The target is the type II toxin-antitoxin system VapC family toxin from Chloroflexia bacterium, possibly a single domain of it.

Target sequence: MIRTYLDSGVLIAGSRGTPAAVRSVFDLVPDPGRELVSSAFVRLEVLPKAVHHRRLGEVEFYRWVFARVVAWASLDAALVERAEREALDHGLSATDALHVASAIALGAAELVTTERPTKPIHRATGVAVVAL

The binder is a nanobody, and residues are numbered sequentially along each chain as shown.

Starting nanobody: QVQLQESGGGLVQAGGSLRLSCAASGITLSNNDMAWYRQTPGKQRERIAIILSGGIIKYVDSVKGRFTISRDDAKNTMYLQMNSLIPEDTAVYYCNLMKPYDFGSENFWGRGTQVTVSS

Backbone model:
Amino acid sequence: MIRTYLDSGVLIAGSRGTPAAVRSVFDLVPDPGRELVSSAFVRLEVLPKAVHHRRLGEVEFYRWVFARVVAWASLDAALVERAEREALDHGLSATDALHVASAIALGAAELVTTERPTKPIHRATGVAVVAL
Amino acid sequence: QVQLQESGGGLVQAGGSLRLSCAASGITLSNNDMAWYRQTPGKQRERIAIILSGGIIKYVDSVKGRFTISRDDAKNTMYLQMNSLIPEDTAVYYCNLMKPYDFGSENFWGRGTQVTVSS
């Protein structure tokens, strides 16, 4: 089984993206050949806003994905230091760097993103970054 | 209190069929994800088929088109219909139930049933 990290944009696209994006996420999450991993940062990015704005269908979708996550990266000082190195080395935003650092710390084989291949997150070398 | 009980394993000739059953007690199948795993000696358990609580079904390529997972909610039983068996399908087959929580899951396992496919 392949360890797969999904960035927050992938989760958002699965909840309310185009029909093609929704279909891709619904093929990816239940894939028996994949093992989902995530981070406290992803939870923080997507869940509180959806709850606060009473987006119940979106909340239900995120809970559905999170229930299928087998390992979680914590937001601790070591993760932040790794993210800083990734941002320095590859010119990443703080958000992208945290996703990359989390995926690497979890031993993910792939990081799936909604970002086009020309975007900075694809410069990361410690994990294979894959466009959704 | 949650118990999973596999049945239907055995010895079969290549090209043959078997139907595995997994009867659950202490929990309803319809609210949970169910899967079949198999394990050959010296290898990690492989998830080969999954049926989600919402009815989505997925297979790994090696069994797709030959195996069919299904669920009978009235009998609280999951099935694996195994057709066109080949010697590479020889393994211990395990029933798995994943009970979701808000931020994680609890997994329950059967004891496994041996399937042996002779050439």

Nothing here was measured at the bench: every structure, and every effect on binding, is a computational prediction.

## Design 1: Y59I

The first substitution was made in CDR2 of the starting nanobody, which served as the template. Y59 sat at the edge of the interface, making only slight contact with the target's P32. Isoleucine is greasy too, but it has neither the aromatic ring nor the hydroxyl.

Y59I was predicted to impair binding, so the template kept its tyrosine. The model no longer settled on a reliable placement of the nanobody. Losing the ring may have mattered, although so light a contact does not explain much by itself.

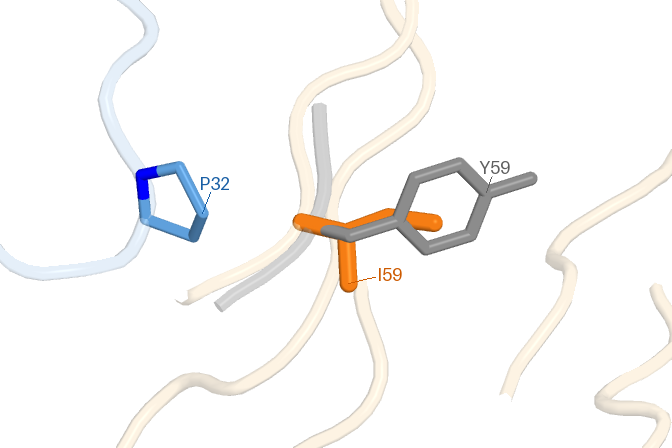
Y59I, with the old side chain in gray, the new one in orange and the target's P32 in blue. Here and below, any dashes link polar atoms that lie close in one sampled model; the discussion ignores those that don't recur across predictions.

## Design 2: F103Y

F103, in CDR3, lay against the target's R43, L47 and F66. Tyrosine keeps the ring and adds a single hydroxyl.

This substitution, too, was predicted to impair binding, and F103 stayed. No dependable pose came back, so there were no new contacts to read. A plausible reason is that the added polar group suited the greasy surroundings of L47 and F66 poorly.

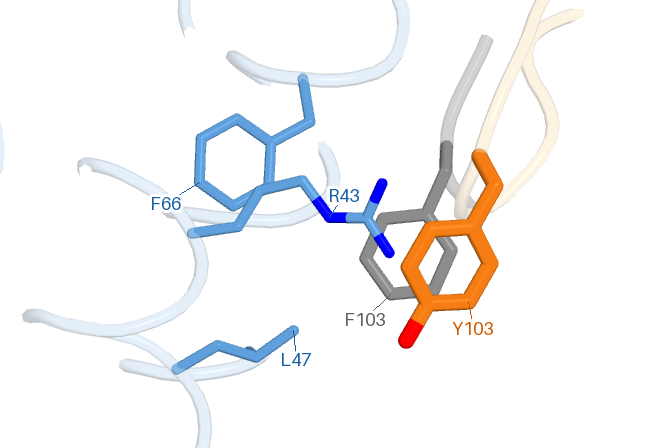
F103Y laid onto the earlier design's pose, with target residues R43, L47 and F66.

## Design 3: I56L + K58F

Both substitutions fell in CDR2. I56 packed against the target's P30. K58 formed a salt bridge with the target's D27 and also lay along P30 and P32. Leucine is a close relative of isoleucine, whereas phenylalanine swaps a positive charge for a ring.

The pair was predicted to impair binding, and the template was unchanged. The modelled complex lost its well-defined arrangement. Phenylalanine cannot pair with D27, which may account for the result, but this design alone could not separate the two changes.

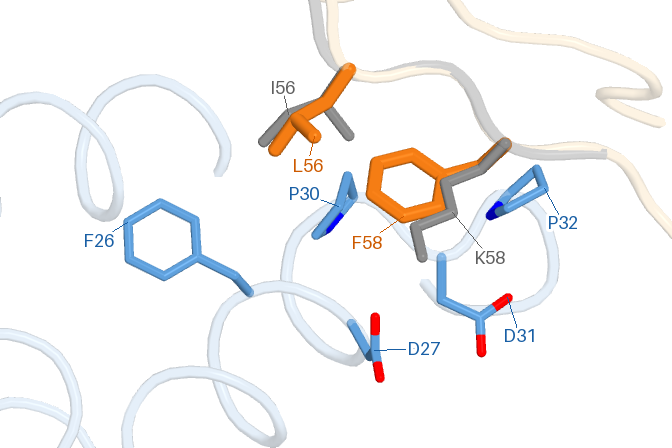
I56L and K58F laid onto the earlier design's pose, with target residues F26, D27, P30, D31 and P32.

## Design 4: D33E + G104D

D33, in CDR1, made a salt bridge with the target's R68. G104, in CDR3, lightly touched the target's F66 and A67. The first substitution lengthened an acid by one carbon; the second gave a bare glycine an acidic side chain.

Together they were predicted to impair binding, and neither was carried forward. The prediction offered no trustworthy interface. Glutamate keeps the charge, so a change in reach at 33 or the new bulk and charge at 104 could be to blame; the design does not say which.

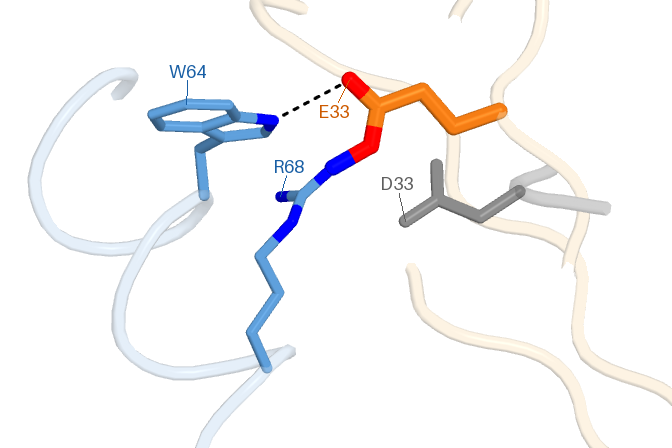
D33E, with target residues W64 and R68.

## Design 5: L52M

L52, in CDR2, packed against the target's P30 and W64. Methionine is similarly greasy, but longer and more flexible.

L52M was predicted to improve binding, and it became part of the template. M52 kept both contacts and added one with the target's R68, while the neighboring I56 now reached W64 as well. The longer side chain probably allowed the wider contact.

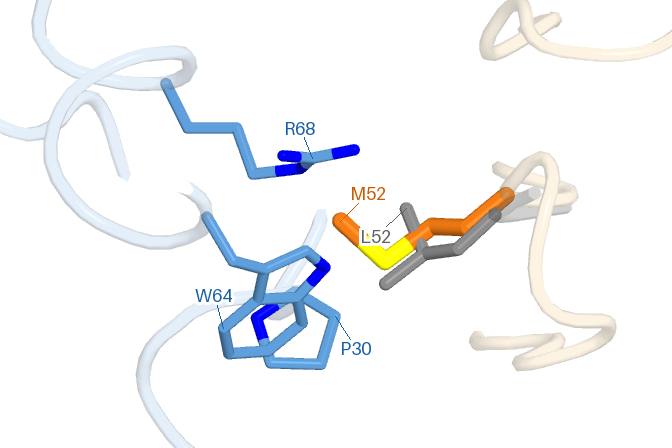
L52M, with target residues P30, W64 and R68.

## Design 6: Y59M + G104M

This design returned to two positions already varied. Y59 still only grazed the target's P32, and G104 lay lightly against F66, A67 and V69. Methionine took both places, removing a ring from CDR2 and adding a long side chain to CDR3.

The combination was predicted to impair binding severely, and the template kept Y59 and G104. Again the nanobody had no convincing placement. Crowding where glycine had sat close to the target is one possible cause, but the loss of Y59 cannot be excluded.

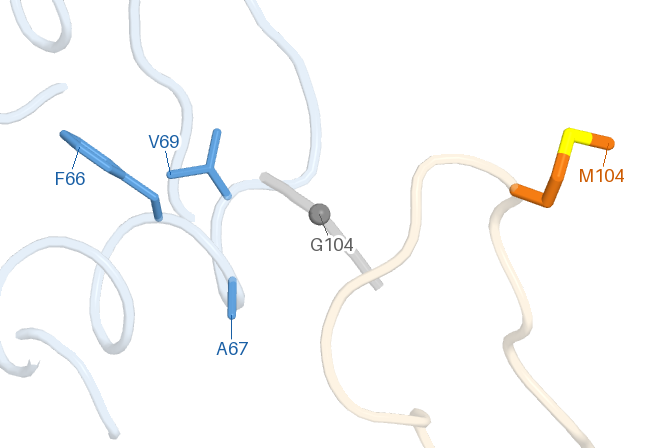
G104M laid onto the earlier design's pose, with target residues F66, A67 and V69.

## Design 7: P100L

P100, in CDR3, made only slight contact with the target's A67. Leucine is larger, and it frees the backbone from proline's ring.

P100L was predicted to improve binding by a wide margin, and it joined the template. L100 packed against A67 and R68 of the target. Elsewhere, the binder's S53 gained a hydrogen bond to R68, while M98 let go of that same arginine. The likely benefit was the greater greasy surface offered at position 100.

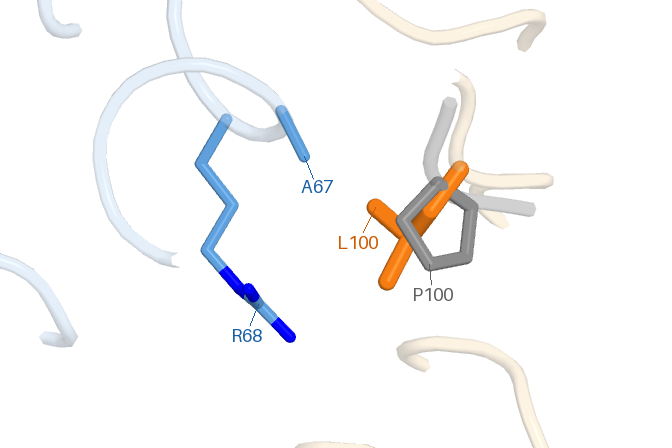
P100L, with target residues A67 and R68.

## Design 8: I50V + Y101S

I50, in CDR2, packed against the target's P32; Y101, in CDR3, lightly touched A67. Both substitutions made the side chain smaller, by one carbon at 50 and by a whole ring at 101.

The pair was predicted to impair binding, so I50 and Y101 remained. Yet V50 still packed against P32, and S101 still brushed A67. The listed contacts therefore do not explain the loss, and it cannot be assigned to either change.

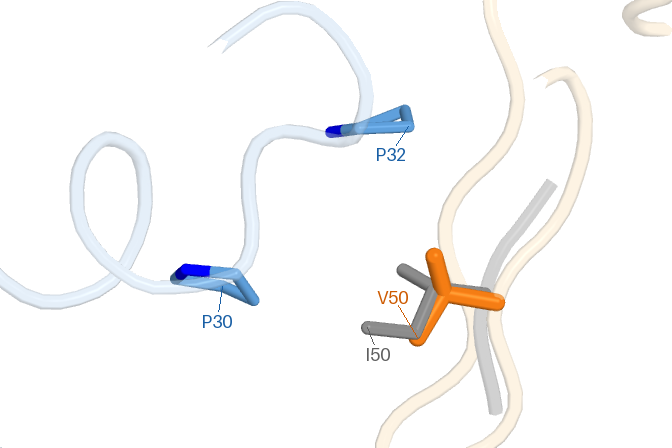
I50V, with target residues P30 and P32.

## Design 9: M98R + S105N

Both positions are in CDR3. By now M98 had no steady contact with the target, and S105 only skimmed A67. Arginine brought a positive charge; asparagine brought an amide.

Together they were predicted to improve binding, and both entered the template. The side chain of N105 formed hydrogen bonds to the backbone of the target's A67 and V69. R98 packed against R68, an uneasy partner because the two carry like charges. The new hydrogen bonds seem the likelier source of the gain, though the two substitutions were not tested apart.

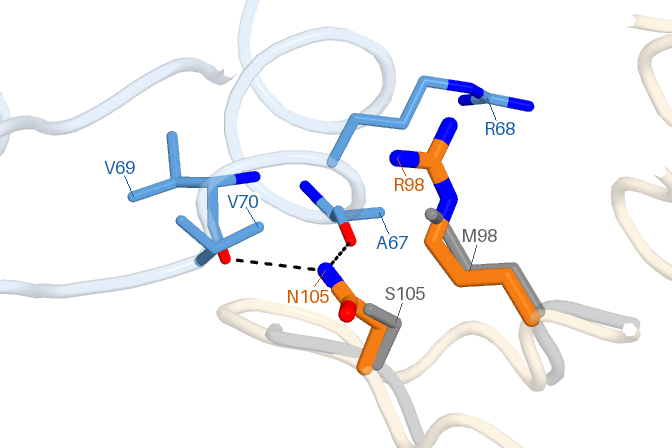
M98R and S105N, with target residues A67, R68, V69 and V70.

## Design 10: I50L + F103N

I50 now rested lightly on the target's P30 and P32. F103 packed against R43, L47, F66 and W72, and its backbone made a hydrogen bond to W72. Leucine merely rearranged the greasy side chain at 50, while asparagine replaced the ring at 103 with a small polar group.

Binding was predicted to be impaired severely, and the template did not change. The model found no stable interface to describe. Losing the large aromatic side chain at 103 is the more obvious suspect, but I50L was present too.

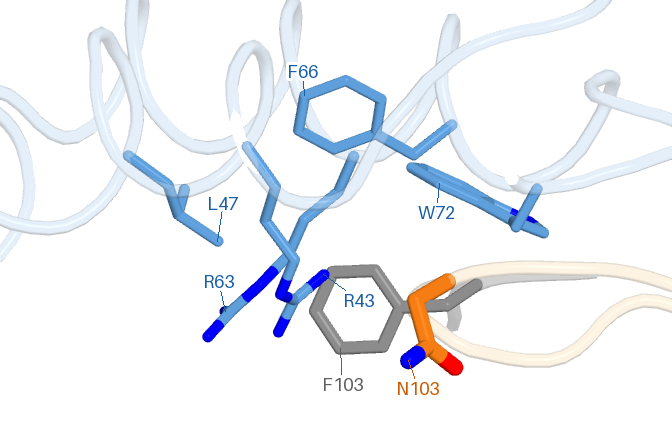
F103N, with target residues R43, L47, R63, F66 and W72.

## Design 11: K58I

K58 still paired with the target's D27 and packed along P30 and P32. Isoleucine could offer a greasy surface to the prolines, but no charge. This time the position was changed alone.

K58I was predicted to impair binding severely, and the lysine stayed. The complex could not be placed with any assurance. The probable reason is the loss of the positive charge opposite D27.

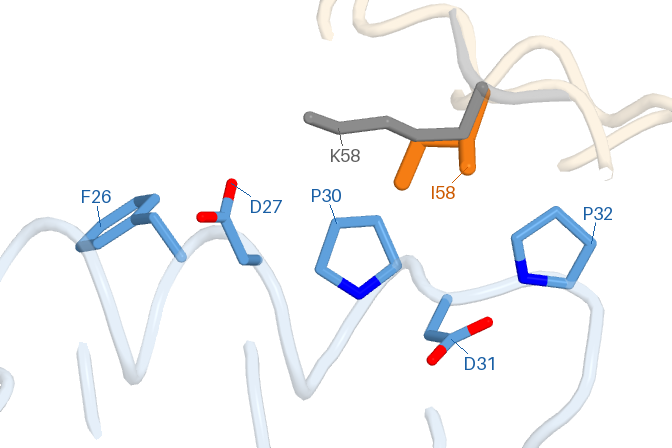
K58I laid onto the earlier design's pose, with target residues F26, D27, P30, D31 and P32.

## Design 12: I56T + Y101M

I56 packed against the target's P30, and Y101 kept its faint contact with A67. Threonine is smaller and more polar than isoleucine; methionine exchanges the ring for a flexible chain.

A severe impairment of binding was predicted, leaving both template residues in place. No settled pose emerged. The loss of greasy surface facing P30 may have contributed, but the design does not isolate it from the change at 101.

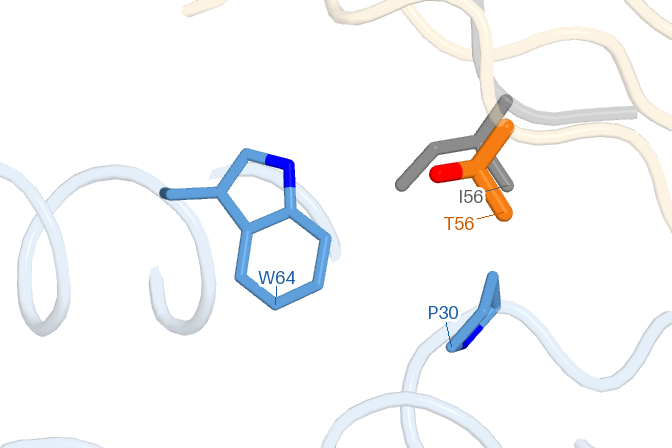
I56T, with target residues P30 and W64.

## Design 13: Y101L

Here Y101 was changed alone, from an aromatic residue to a branched greasy one. Its only target contact was the slight one with A67.

Y101L was predicted to leave binding essentially unchanged, and the template kept its tyrosine. L101 touched A67 just as lightly. With so little contact before or after, this side chain probably contributes little directly.

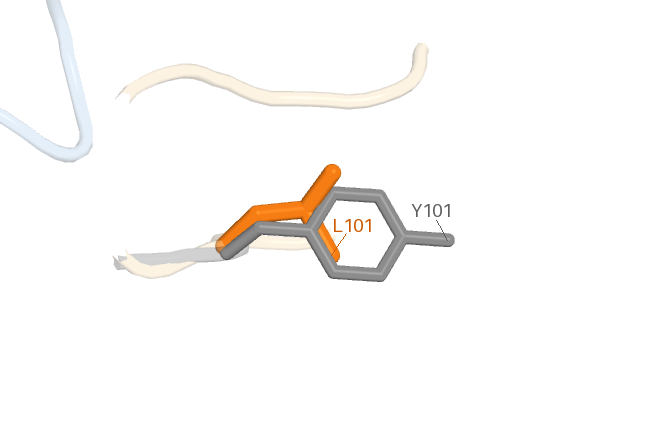
Y101L, with no target residue close enough to be drawn.

## Design 14: N105D

N105, which had entered the template with M98R, held hydrogen bonds to the backbone of the target's A67 and V69. Aspartate is almost the same size, but carries a negative charge in place of the neutral amide.

This single substitution was predicted to impair binding severely, and N105 was kept. The model lost its firm placement of the nanobody. Since size hardly changed, the altered charge and hydrogen-bonding character are the likely cause.

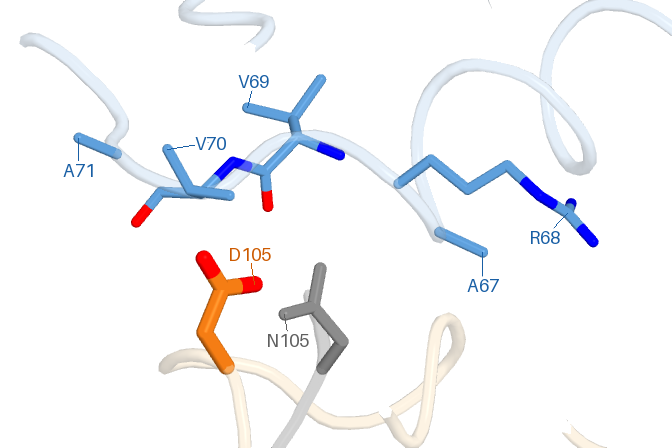
N105D laid onto the earlier design's pose, with target residues A67, R68, V69, V70 and A71.

## Design 15: R98Y + F103D

R98 packed against the target's R68 despite their like charges. F103 held its place against R43, L47, F66 and W72, with its backbone hydrogen bond to W72. Tyrosine removed the charge at 98, and aspartate put one where the phenylalanine ring had been.

The two together were predicted to impair binding severely, and neither was adopted. No reliable interface remained. A charged side chain is a poor substitute for a ring among L47, F66 and W72, which may explain much of the loss, but the share due to R98Y is unknown.

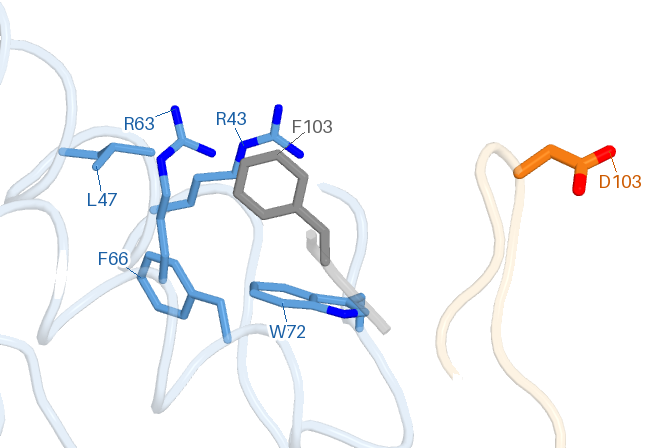
F103D laid onto the earlier design's pose, with target residues R43, L47, R63, F66 and W72.

## Design 16: D102E + N107Q

Both CDR3 substitutions lengthened a side chain by one carbon while preserving its chemical type. D102 lightly touched the target's R63, F66 and A67; N107 had no steady contact.

The pair was predicted to improve binding, and both changes were carried forward. E102 formed a salt bridge with R63, and Q107 lightly touched E35. R98 also turned from its like-charged neighbor R68 to a salt bridge with the target's E35. Better-matched charges are the likely reason, though the two substitutions were not separated.

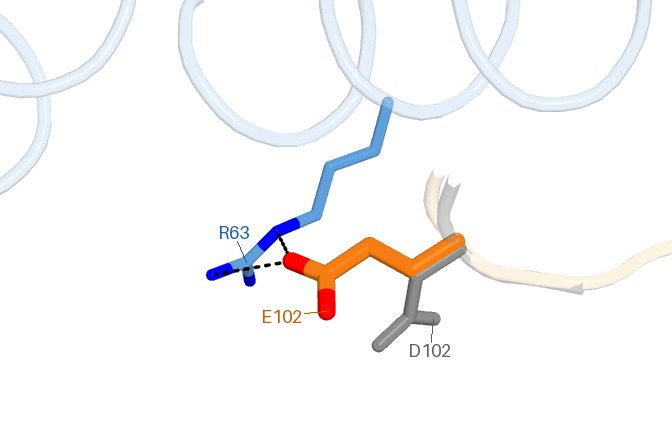
D102E, with the target's R63.

## The best design

That last design was the best of the run, and its predicted gain over the starting nanobody was large. It carries L52M, M98R, P100L, D102E, S105N and N107Q.

Final sequence: QVQLQESGGGLVQAGGSLRLSCAASGITLSNNDMAWYRQTPGKQRERIAIIMSGGIIKYVDSVKGRFTISRDDAKNTMYLQMNSLIPEDTAVYYCNLRKLYEFGNEQFWGRGTQVTVSS

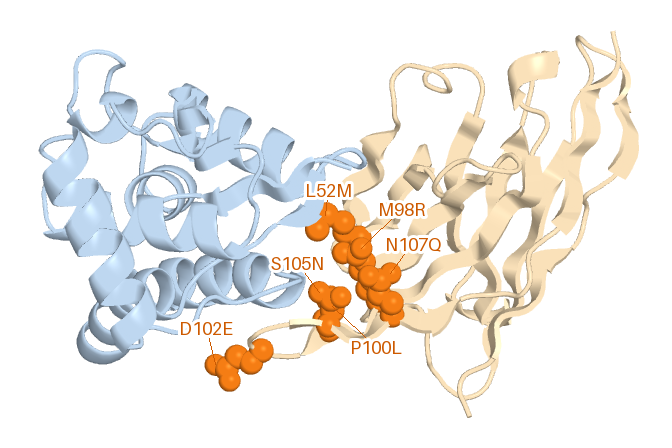
The whole final complex, with the target in pale blue, the binder in pale orange and the side chains that differ from the start as orange spheres.

## What this target wants from a binder

The predictions favor a greasy CDR2 surface against the loop around the target's P30 and P32 and the nearby W64. Methionine at 52 was the clearest gain there. Isoleucine at 50 and 56 is worth keeping, although its replacements were only tried alongside other changes. K58 should stay positive to face D27: isoleucine alone failed there, and phenylalanine failed in a pair. Y59 is also best left alone, for reasons its contacts do not make clear.

In CDR3, F103 wants to remain an unmodified aromatic ring among R43, L47, F66 and W72. Even an added hydroxyl was unfavorable, and polar or charged replacements failed in paired designs. Leucine at 100 suits A67 and R68. At 105, a neutral amide able to hydrogen bond to the backbone of A67 and V69 is favored, and an acid should be avoided. Glycine at 104 appears safest, since both larger replacements failed, though never alone. Position 101 tolerates leucine; its other replacements were tested only in pairs.

Charge needs matching residue by residue. The final model places D33 against R68, E102 against R63 and R98 against E35, all as salt bridges. The acid at 33 is best kept as aspartate, with the caveat that glutamate was tested only together with G104D. The benefits of E102 and R98 likewise come from paired designs. R47 and V60 also touch the target around P32, but neither was varied, so their importance remains untested.